Mutations in a minibinder against an Aphanomyces C-CAP/cofactor C-like protein

A tryptophan on a β-strand, the only one in the binding site, was the most distinctive residue of the target, a C-CAP/cofactor C-like domain-containing protein from Aphanomyces (the sequence may be one domain of it). The site also included polar and acidic strand residues, arginine-bearing loops and an N-terminal helix rich in methionine and leucine.

Target sequence: MTVNSMPTLLRSMQARRPPLCVEHVRDQRLELDADETAFGVHLRGVERCDIVCTACRVAQISIEDCADVRVSFVSVVASVEVMRCRGVHLTYAGSCGTITIDGSSHIAMNIPAATVDAVWVVATRVSHLCLRLQKDDDDGILPTTASTSKAGSDSIDASDKPVNARDLVLDVVDNSTITWQNGAFVASPLERHALFTTL

The starting binder had 75 residues in three helices: DEEKRERVYESRRELSQVVAWKIYEIIENGGDDDDDEERLFKLAQKIERKINYLMSEGKFEKAEEIVEKEIEKLQ

Predicted starting complex, target first:
């Protein structure tokens, strides 16, 4: 019964529509409908699945208590969260501002080169973490300049940044932020300096 | 502590949805509010940074309070 669905209540419900929940699914490939995922996706207890989010934008993706899951998406407006998972592979084509990983192991992600400078990966209590830069022309011979560390001198040529940072592989990661800086993924500890800076 | 951590994650998910809704409203109104959208993205990242730091210190209740405060500011 929706008799008490006054305008104000309806707007609150619209502003906070629940995410699409996928729970306890195993051993399959799921394509999630774009019109049901705009306000978020929550995976819980999913095992050995390929999850494909086809929407151009998803509000957030929460992956919790999952194992051996591949998740593909285009863009996420707010964040992707991975909690208490084992074996999660994230792949996306557009943009994602924050990926938070907590209490998890064997987490990998393919981050598109076009938006790699916009993503923040935060990892706490994580083991075996792999970040890979996915470039548009990786399908051919891609030396990825792994052995080239030399520097150009022009500012537009900021090519003196390491272009060989195809992967960042970390065995144990705790309380760290990973960002793309100067052509490489750089892991930095979470520091109380951020709190002091906002004084 | 694990229960307190979960409450922070639930609050963070709510904040993420509020931010996404605000950006969706900007886009749906068809305006040239790219500066507002960028500002909201950066605000969300700054909040996430602070929250992640507090959680790494075990200060889950403080983290939850900040998330709730930021949600109220956005509404």
């Amino acid at each position: 019964m929706t008799v008490n669905s006054m305008p104000t209540l309806l707007r609150s419900m619209q502003a906070r529509r629940p995410p699409l929940c996928v729970e306890h699914v195993r051993d399959q490939r799921l394509e999630l409908d774009a019109d049901e995922t705009a306000f978020g996706v929550h995976l819980r207890g999913v095992e050995r699945c390929d999850i494909v989010c086809t929407a151009c934008r998803v509000a957030q993706i929460s992956i919790e208590d999952c194992a051996d899951v591949r998740v593909s998406f285009v863009s996420v407006v707010a964040s992707v969260e991975v909690m208490r998972c084992r074996g999660v592979h994230l792949t996306y084509a557009g943009s994602c501002g924050t990926i938070t990983i907590d209490g998890s192991s064997h987490i990998a992600m393919n981050i598109p080169a076009a938006t790699v400078d916009a993503v923040w990966v935060v990892a706490t209590r994580v083991s075996h973490l792999c970040l890979r830069l996915q470039k548009d022309d990786d399908d051919g011979i891609l030396p990825t300049t792994a052995s080239t560390s030399k520097a150009g001198s022009d500012s537009i040529d900021a090519s003196d940044k390491p272009v060989n940072a195809r992967d960042l592989v970390l065995d144990v990661v705790d309380n760290s932020t990973i960002t793309w800086q100067n052509g490489a993924f750089v892991a930095s500890p979470l520091e109380r300096h951020a709190l002091f800076t906002t004084l | 502590d694990e229960e307190k951590r979960e409450r922070v994650y639930e609050s963070r998910r709510e904040l993420s949805q509020v931010v996404a809704w605000k950006i969706y409203e900007i886009i749906e109104n068809g305006g040239d509010d790219d500066d507002d959208e960028e500002r909201l993205f950066k605000l969300a990242q700054k909040i996430e940074r602070k929250i992640n730091y507090l959680m790494s210190e075990g200060k889950f209740e403080k983290a939850e309070e900040i998330v709730e405060k930021e949600i109220e500011k956005l509404q």

All structures and binding effects described here were computed, and none was measured. Each mutant was made from the working design, the best up to that point, and compared with it. Mutations always refer to the binder.

Y9R, F41N and K50E together gave a large predicted gain. Binder Tyr9 had hydrogen-bonded to target Asp102, and arginine formed a salt bridge there, despite the nearby target Arg84 and Arg125. Binder Asn41 only grazed target Val77, where phenylalanine had rested, and position 50 stayed peripheral. Charge pairing may have helped, but the binder also shifted and no mutation was isolated. This mutant became the working design.

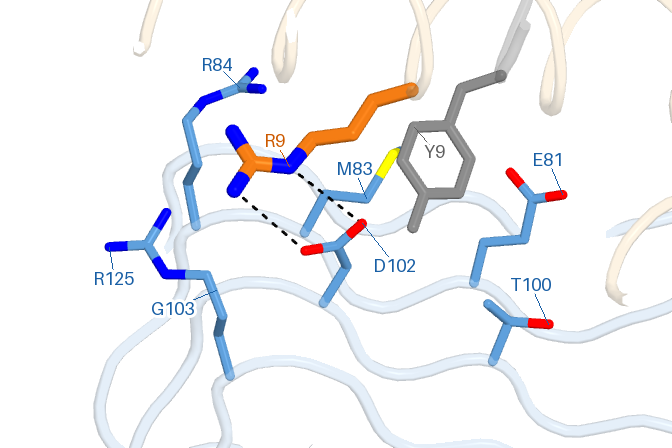
Y9R near target Asp102, Arg84 and Arg125, with the old side chain gray, the new one orange and target residues blue. Here and below, any dashes link polar atoms that lie close in one sampled model; the discussion ignores those that don't recur across predictions.

The L15A, K46Q, E68Y mutant was a far poorer predicted binder. Binder positions 15 and 68 lost their contacts with target Met6 and Pro7, respectively, while binder Gln46 settled against target Phe196 and Leu199 in an altered pose. A looser hold on the target's N-terminal helix was a plausible cause.

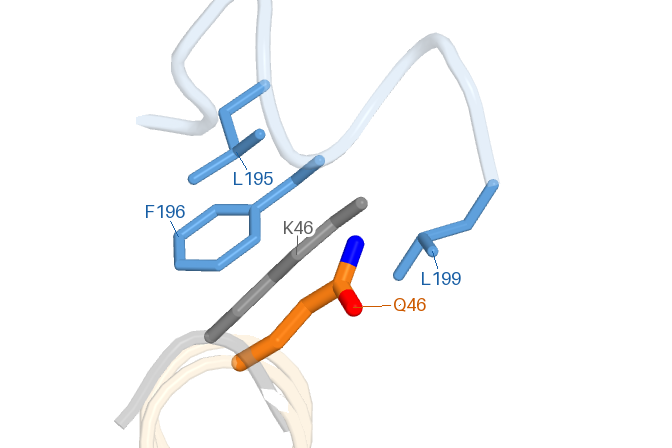
K46Q beside target Leu195, Phe196 and Leu199.

Predicted affinity was lower with R13V, R49L and E64D. Valine could not reproduce the hydrogen bond from binder Arg13 to target His42. Binder Leu49 still lay against target Trp120, and position 64 gave up only faint contacts with the target's N-terminal helix. The missing hydrogen bond may have contributed, as may an accompanying shift of the binder.

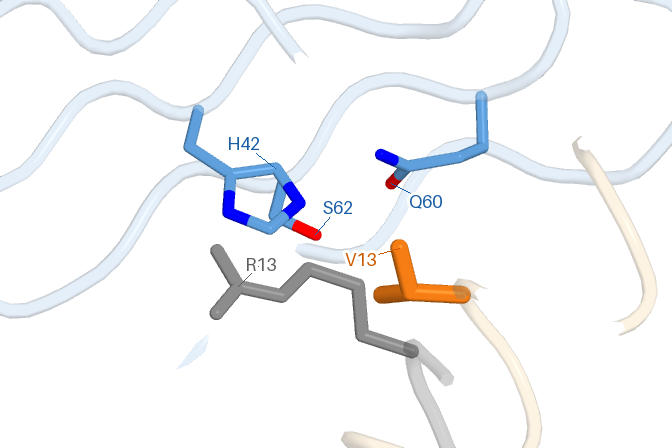
R13V near target His42, Gln60 and Ser62, with the old binder laid onto the new pose.

S11T, N41R and E64K made a better predicted binder. Where binder Asn41 had scarcely reached the target, the longer arginine lay along target Val77 and hydrogen-bonded to the backbone of Val76. Binder Thr11 and Lys64 made no lasting contact, so the arginine was the likeliest contributor, though it was not tested alone. All three mutations entered the working design.

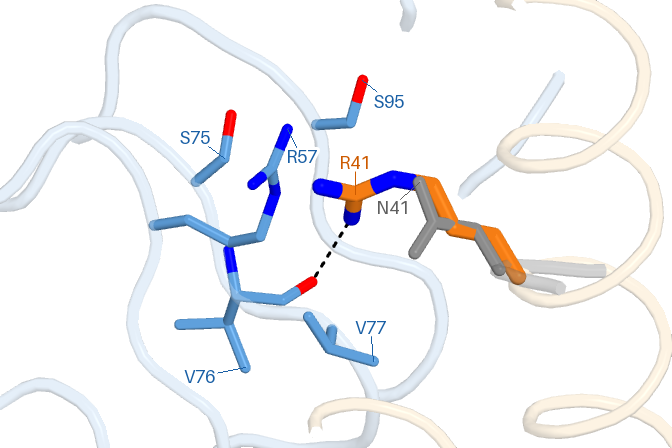
N41R beside target Val76, Val77 and Ser95.

A large predicted loss followed R12W, W21T and I71L. Binder Arg12 had touched target Thr100 and paired with Asp102, whereas tryptophan merely leaned on target Glu81. Binder Trp21 had spanned target Met13, Arg16 and Phe39, of which threonine kept only Phe39. The binder moved, and its Leu71 met target Thr8 and Leu9. The lost charge pair was one of several possible causes.

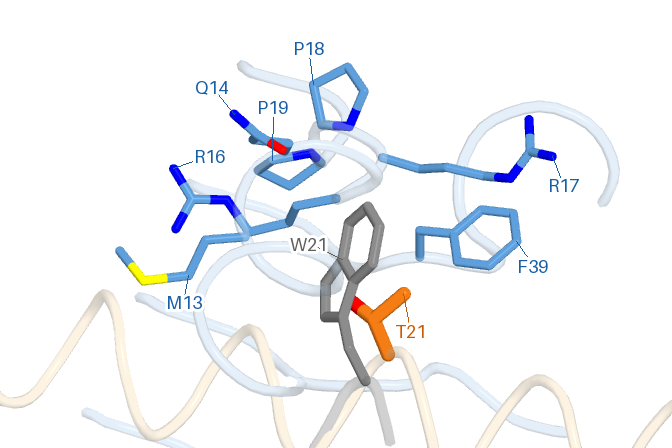
W21T near target Met13, Arg16 and Phe39.

With R5H, E6R and I71E, predicted affinity was lower. Binder His5 stayed against target Arg125, as arginine had, but reversing the charge of binder Glu6 removed its salt bridge to target Arg84. Position 71 had no stable target contact before or after. The cost could have arisen at the interface or within the binder's own fold.

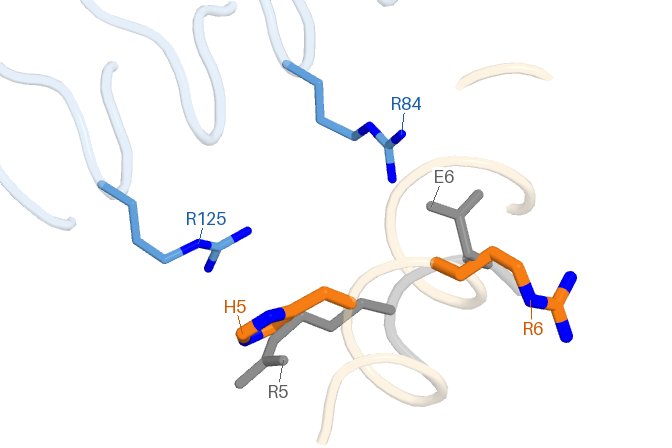
R5H and E6R with target Arg84 and Arg125.

The mutant carrying Y24F, Q45Y and R49L was a much poorer predicted binder. Binder position 24 lost target Ala38, Phe39 and Arg57. Binder Gln45 had hydrogen-bonded to the backbone of target Gly97 and Ala118, while the bulkier tyrosine bonded to target Thr177 instead. Binder position 49 moved from target Trp120 to Val122 and Leu190. Together the mutations appeared to push the binder into a less suitable position.

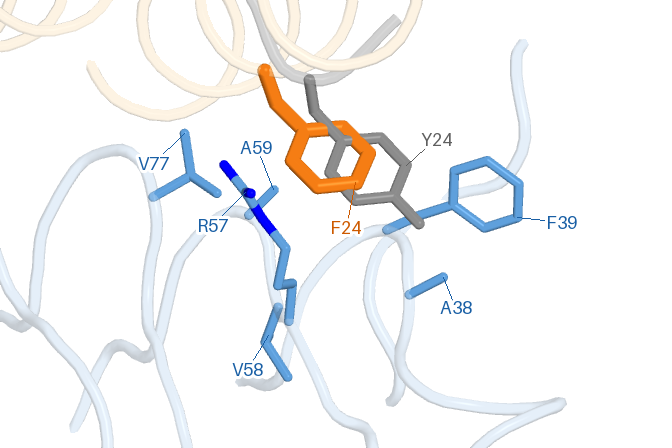
Y24F among target Phe39, Arg57, Val58, Ala59 and Val77.

E6K, S16R and A20S left predicted affinity about the same, and were not kept. Binder Ser16 had hydrogen-bonded to target Gln60, Ser79 and Glu81. Arginine extended this network to target Ile61 and Ser62 and formed a salt bridge with Glu81. Binder Ser20 preserved alanine's contacts, but binder Lys6 lost the pairing with target Arg84. These effects may have cancelled.

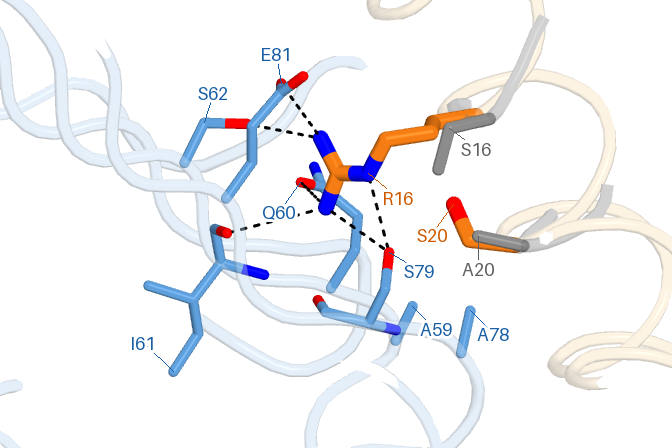
S16R and A20S near target Ala59, Gln60, Ser62, Ser79 and Glu81.

R9P, A20L and I71L produced a large predicted loss. The mutant could not be placed reliably on the target, so its contacts were unknown. Proline probably disturbed the first helix, besides removing the charge that had paired with target Asp102. Leucine may also have been too large where binder Ala20 had fitted against target Ala59 and Gln60.

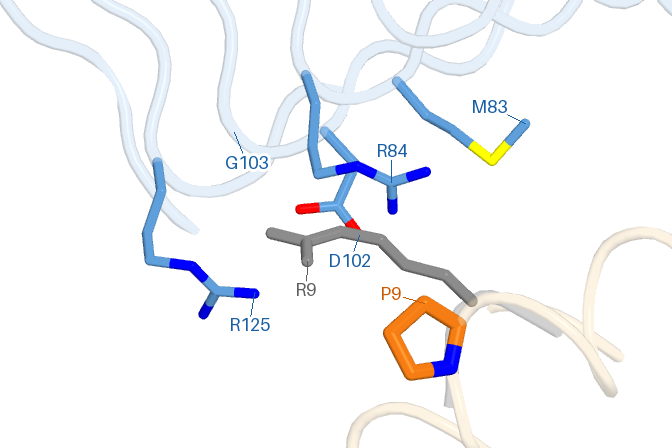
R9P laid onto the earlier design's pose, near target Met83, Arg84, Asp102 and Arg125.

Predicted affinity was much lower after the single mutation E14M. Binder Glu14 had rested against target Leu10, and methionine found no steady partner. Elsewhere, binder Gln17 also left target Leu10, and binder Glu25 lost its salt bridge to target Arg16. Glutamate may therefore have helped seat the binder along the target's N-terminal helix.

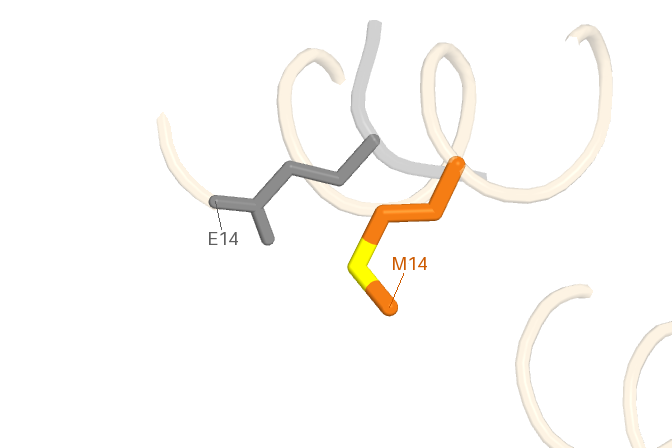
E14M, with the old binder laid onto the new pose and no target residue close enough to be drawn.

I71R alone gave a far poorer predicted binder. Neither side chain at this third-helix position held a target contact, yet the pose changed and binder Arg13 lost a salt bridge to target Glu64. The effect was presumably indirect, perhaps because a charged residue upset the packing of the binder's helices.

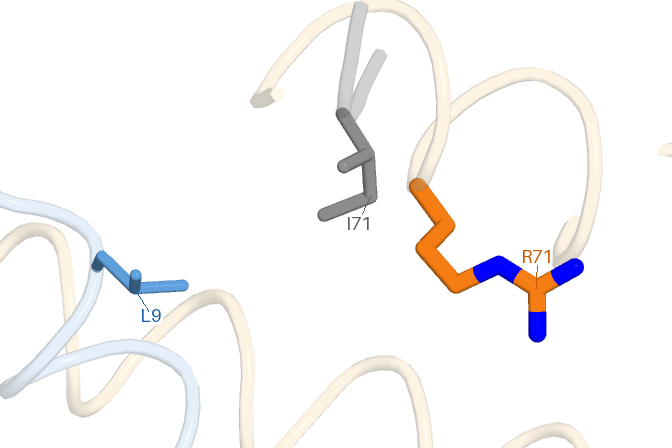
I71R with target Leu9.

V18M brought essentially no predicted change. Binder Val18 already sat among target Leu9, Leu10 and Met13, and the longer methionine reached Met6 as well. This hydrophobic patch seemed to accept either side chain without rewarding the extra reach, and the working design kept valine.

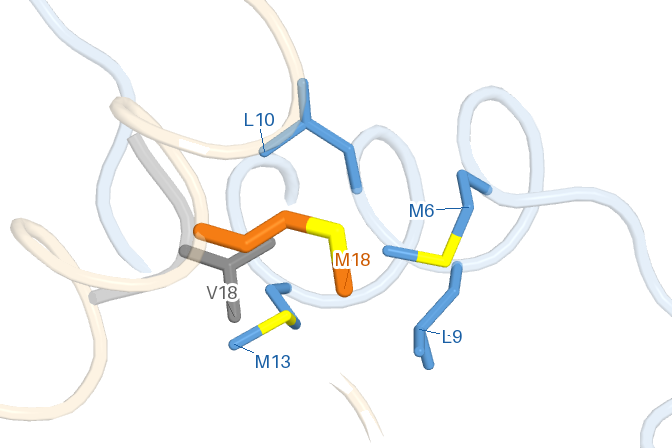
V18M among target Met6, Leu9, Leu10 and Met13.

Combining E25D, E48K and E50Q led to a large predicted loss. Binder Asp25 kept the salt bridge to target Arg16, binder Lys48 turned a like-charge approach to target Glu81 into a salt bridge, and binder Gln50 gained contact with target Leu195. However, binder Ser16 lost its hydrogen bonds to target Gln60, Ser79 and Glu81. The lysine may have competed with that network, so that an attractive new charge pair came at a neighbor's expense.

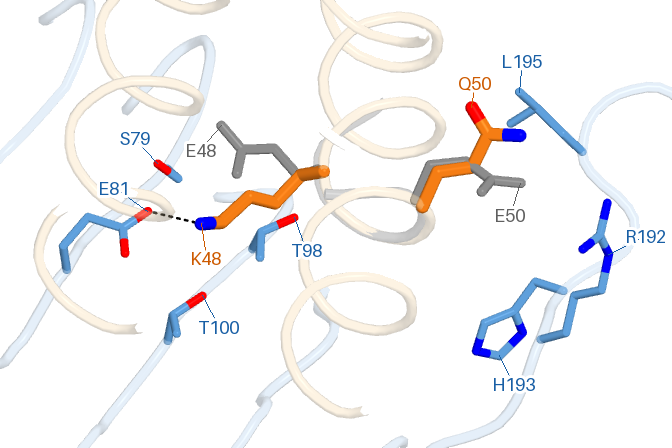
E48K and E50Q near target Ser79, Glu81, Thr98 and Leu195.

The R5Y, W21Y, E50K mutant was about as good a predicted binder as the working design, which stayed in place. Binder Tyr5 remained against target Arg125. Binder Tyr21 kept target Met13 and Phe39 while exchanging Arg16 for Gln14 and Arg17, and binder Lys50 reached target Leu195. Tyrosine appeared to be an adequate substitute for tryptophan here.

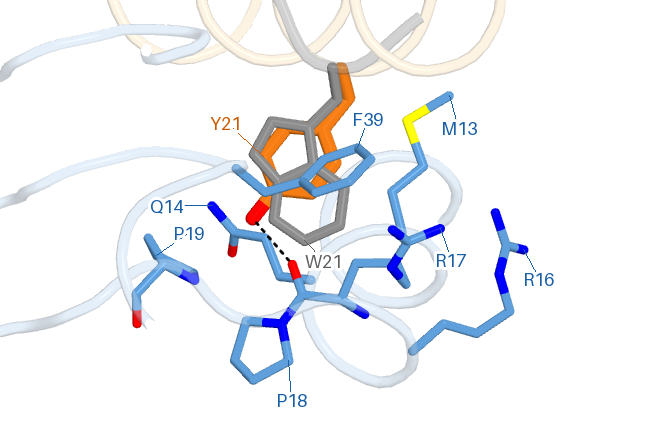
W21Y beside target Met13, Gln14, Arg17 and Phe39.

R12N lowered predicted affinity. Binder Arg12 had lain across target Thr100 and formed a salt bridge with Asp102, while the shorter, neutral asparagine held neither. No other contact changed, which suggested that this position needed length, positive charge or both.

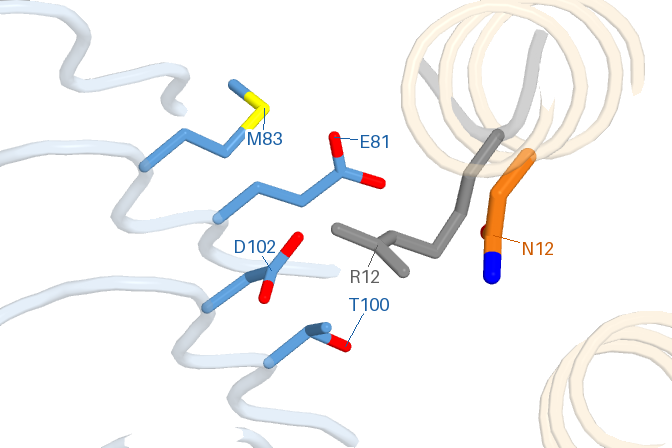
R12N near target Glu81, Thr100 and Asp102.

Predicted affinity was far lower for R41W, R49E and I71L. Binder Trp41 spread over target Arg57, Val76, Val77 and Ser95 but lacked arginine's backbone hydrogen bond. Binder Glu49 stayed on target Trp120. Binder Leu71 newly touched target Met13, while binder Glu14 and Gln17 left target Leu10. Broader contact did not appear to compensate, and the cost could not be assigned to one mutation.

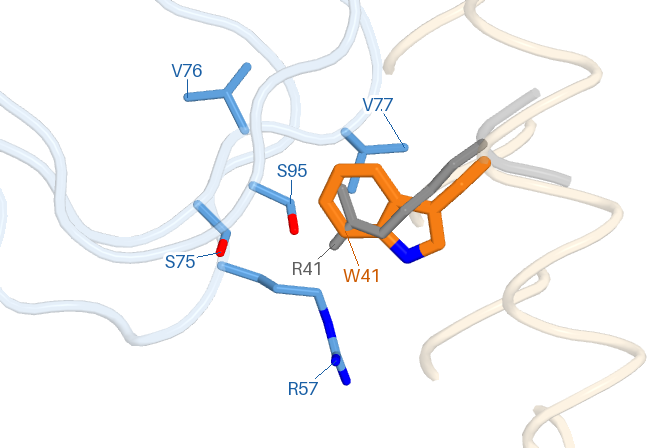
R41W beside target Arg57, Val76, Val77 and Ser95.

Q17S, W21V and K22M gave neither a predicted gain nor a loss, and were not carried forward. Binder position 17 traded contact with target Leu10 for a hydrogen bond to target Gln60, which binder Ser16 relinquished. Binder Val21 lost target Arg16 but kept Met13 and Phe39, and binder position 22 stayed on target Met13. In this combination, position 21 apparently did not need an aromatic ring.

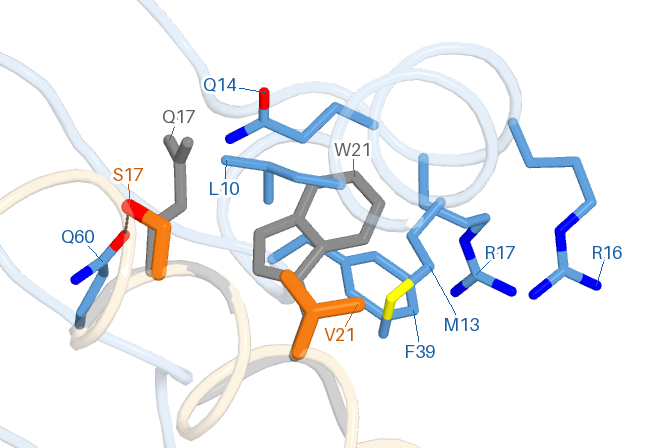
W21V and Q17S near target Leu10, Met13, Phe39 and Gln60.

Y24M on its own gave higher predicted affinity. Methionine kept tyrosine's contacts with target Ala38, Phe39, Arg57 and Ala59 and released Val77. Binder Arg12 switched its salt bridge from target Asp102 to Glu81, binder Glu14 reached target Pro7, and binder Gln17 hydrogen-bonded to target Gln14. The flexible side chain may have let the first helix settle more favorably. The mutation joined the working design.

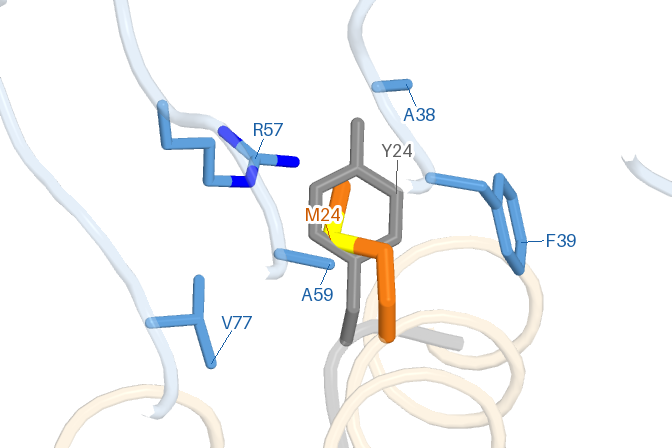
Y24M among target Ala38, Phe39, Arg57, Ala59 and Val77.

The best design overall differed from the start by Y9R, S11T, Y24M, F41R, K50E and E64K. It was a far better predicted binder than the starting design, and its interface was modelled with confidence.

Final sequence: DEEKRERVRETRRELSQVVAWKIMEIIENGGDDDDDEERLRKLAQKIEREINYLMSEGKFEKAKEIVEKEIEKLQ

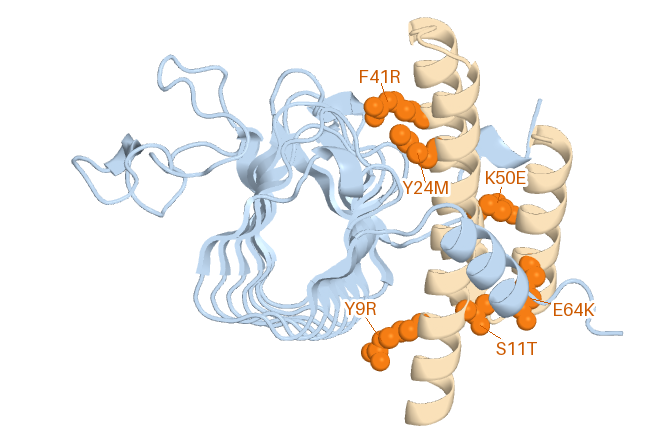
The final complex, with the target pale blue, the binder pale orange and side chains that differ from the start as orange spheres.

The predictions favored a binder whose first helix matched the changing chemistry of the site. Arginines at binder positions 9 and 12 faced target Asp102 and Glu81, followed by a hydrogen-bonding residue at 16 and a small one at 20. Binder Glu14 and hydrophobic side chains at 15, 18 and 21 lined the target's N-terminal helix, with some latitude at 18 and 21. Beside target Phe39, methionine was preferred to tyrosine at binder position 24. On the second helix, the favored designs used Arg41 and Gln45 to hydrogen-bond to the target backbone and Arg49 to cover target Trp120, although these positions were varied only in combination.

Single mutations argued against asparagine at binder position 12, methionine at 14 and arginine at 71, where every mutant that replaced isoleucine was a poorer predicted binder. With less certainty, the predictions also disfavored proline in the first helix, alanine at 15, bulky residues at 20 and 45, tryptophan at 41, and new charge pairs made at the cost of the hydrogen bonds of binder Ser16.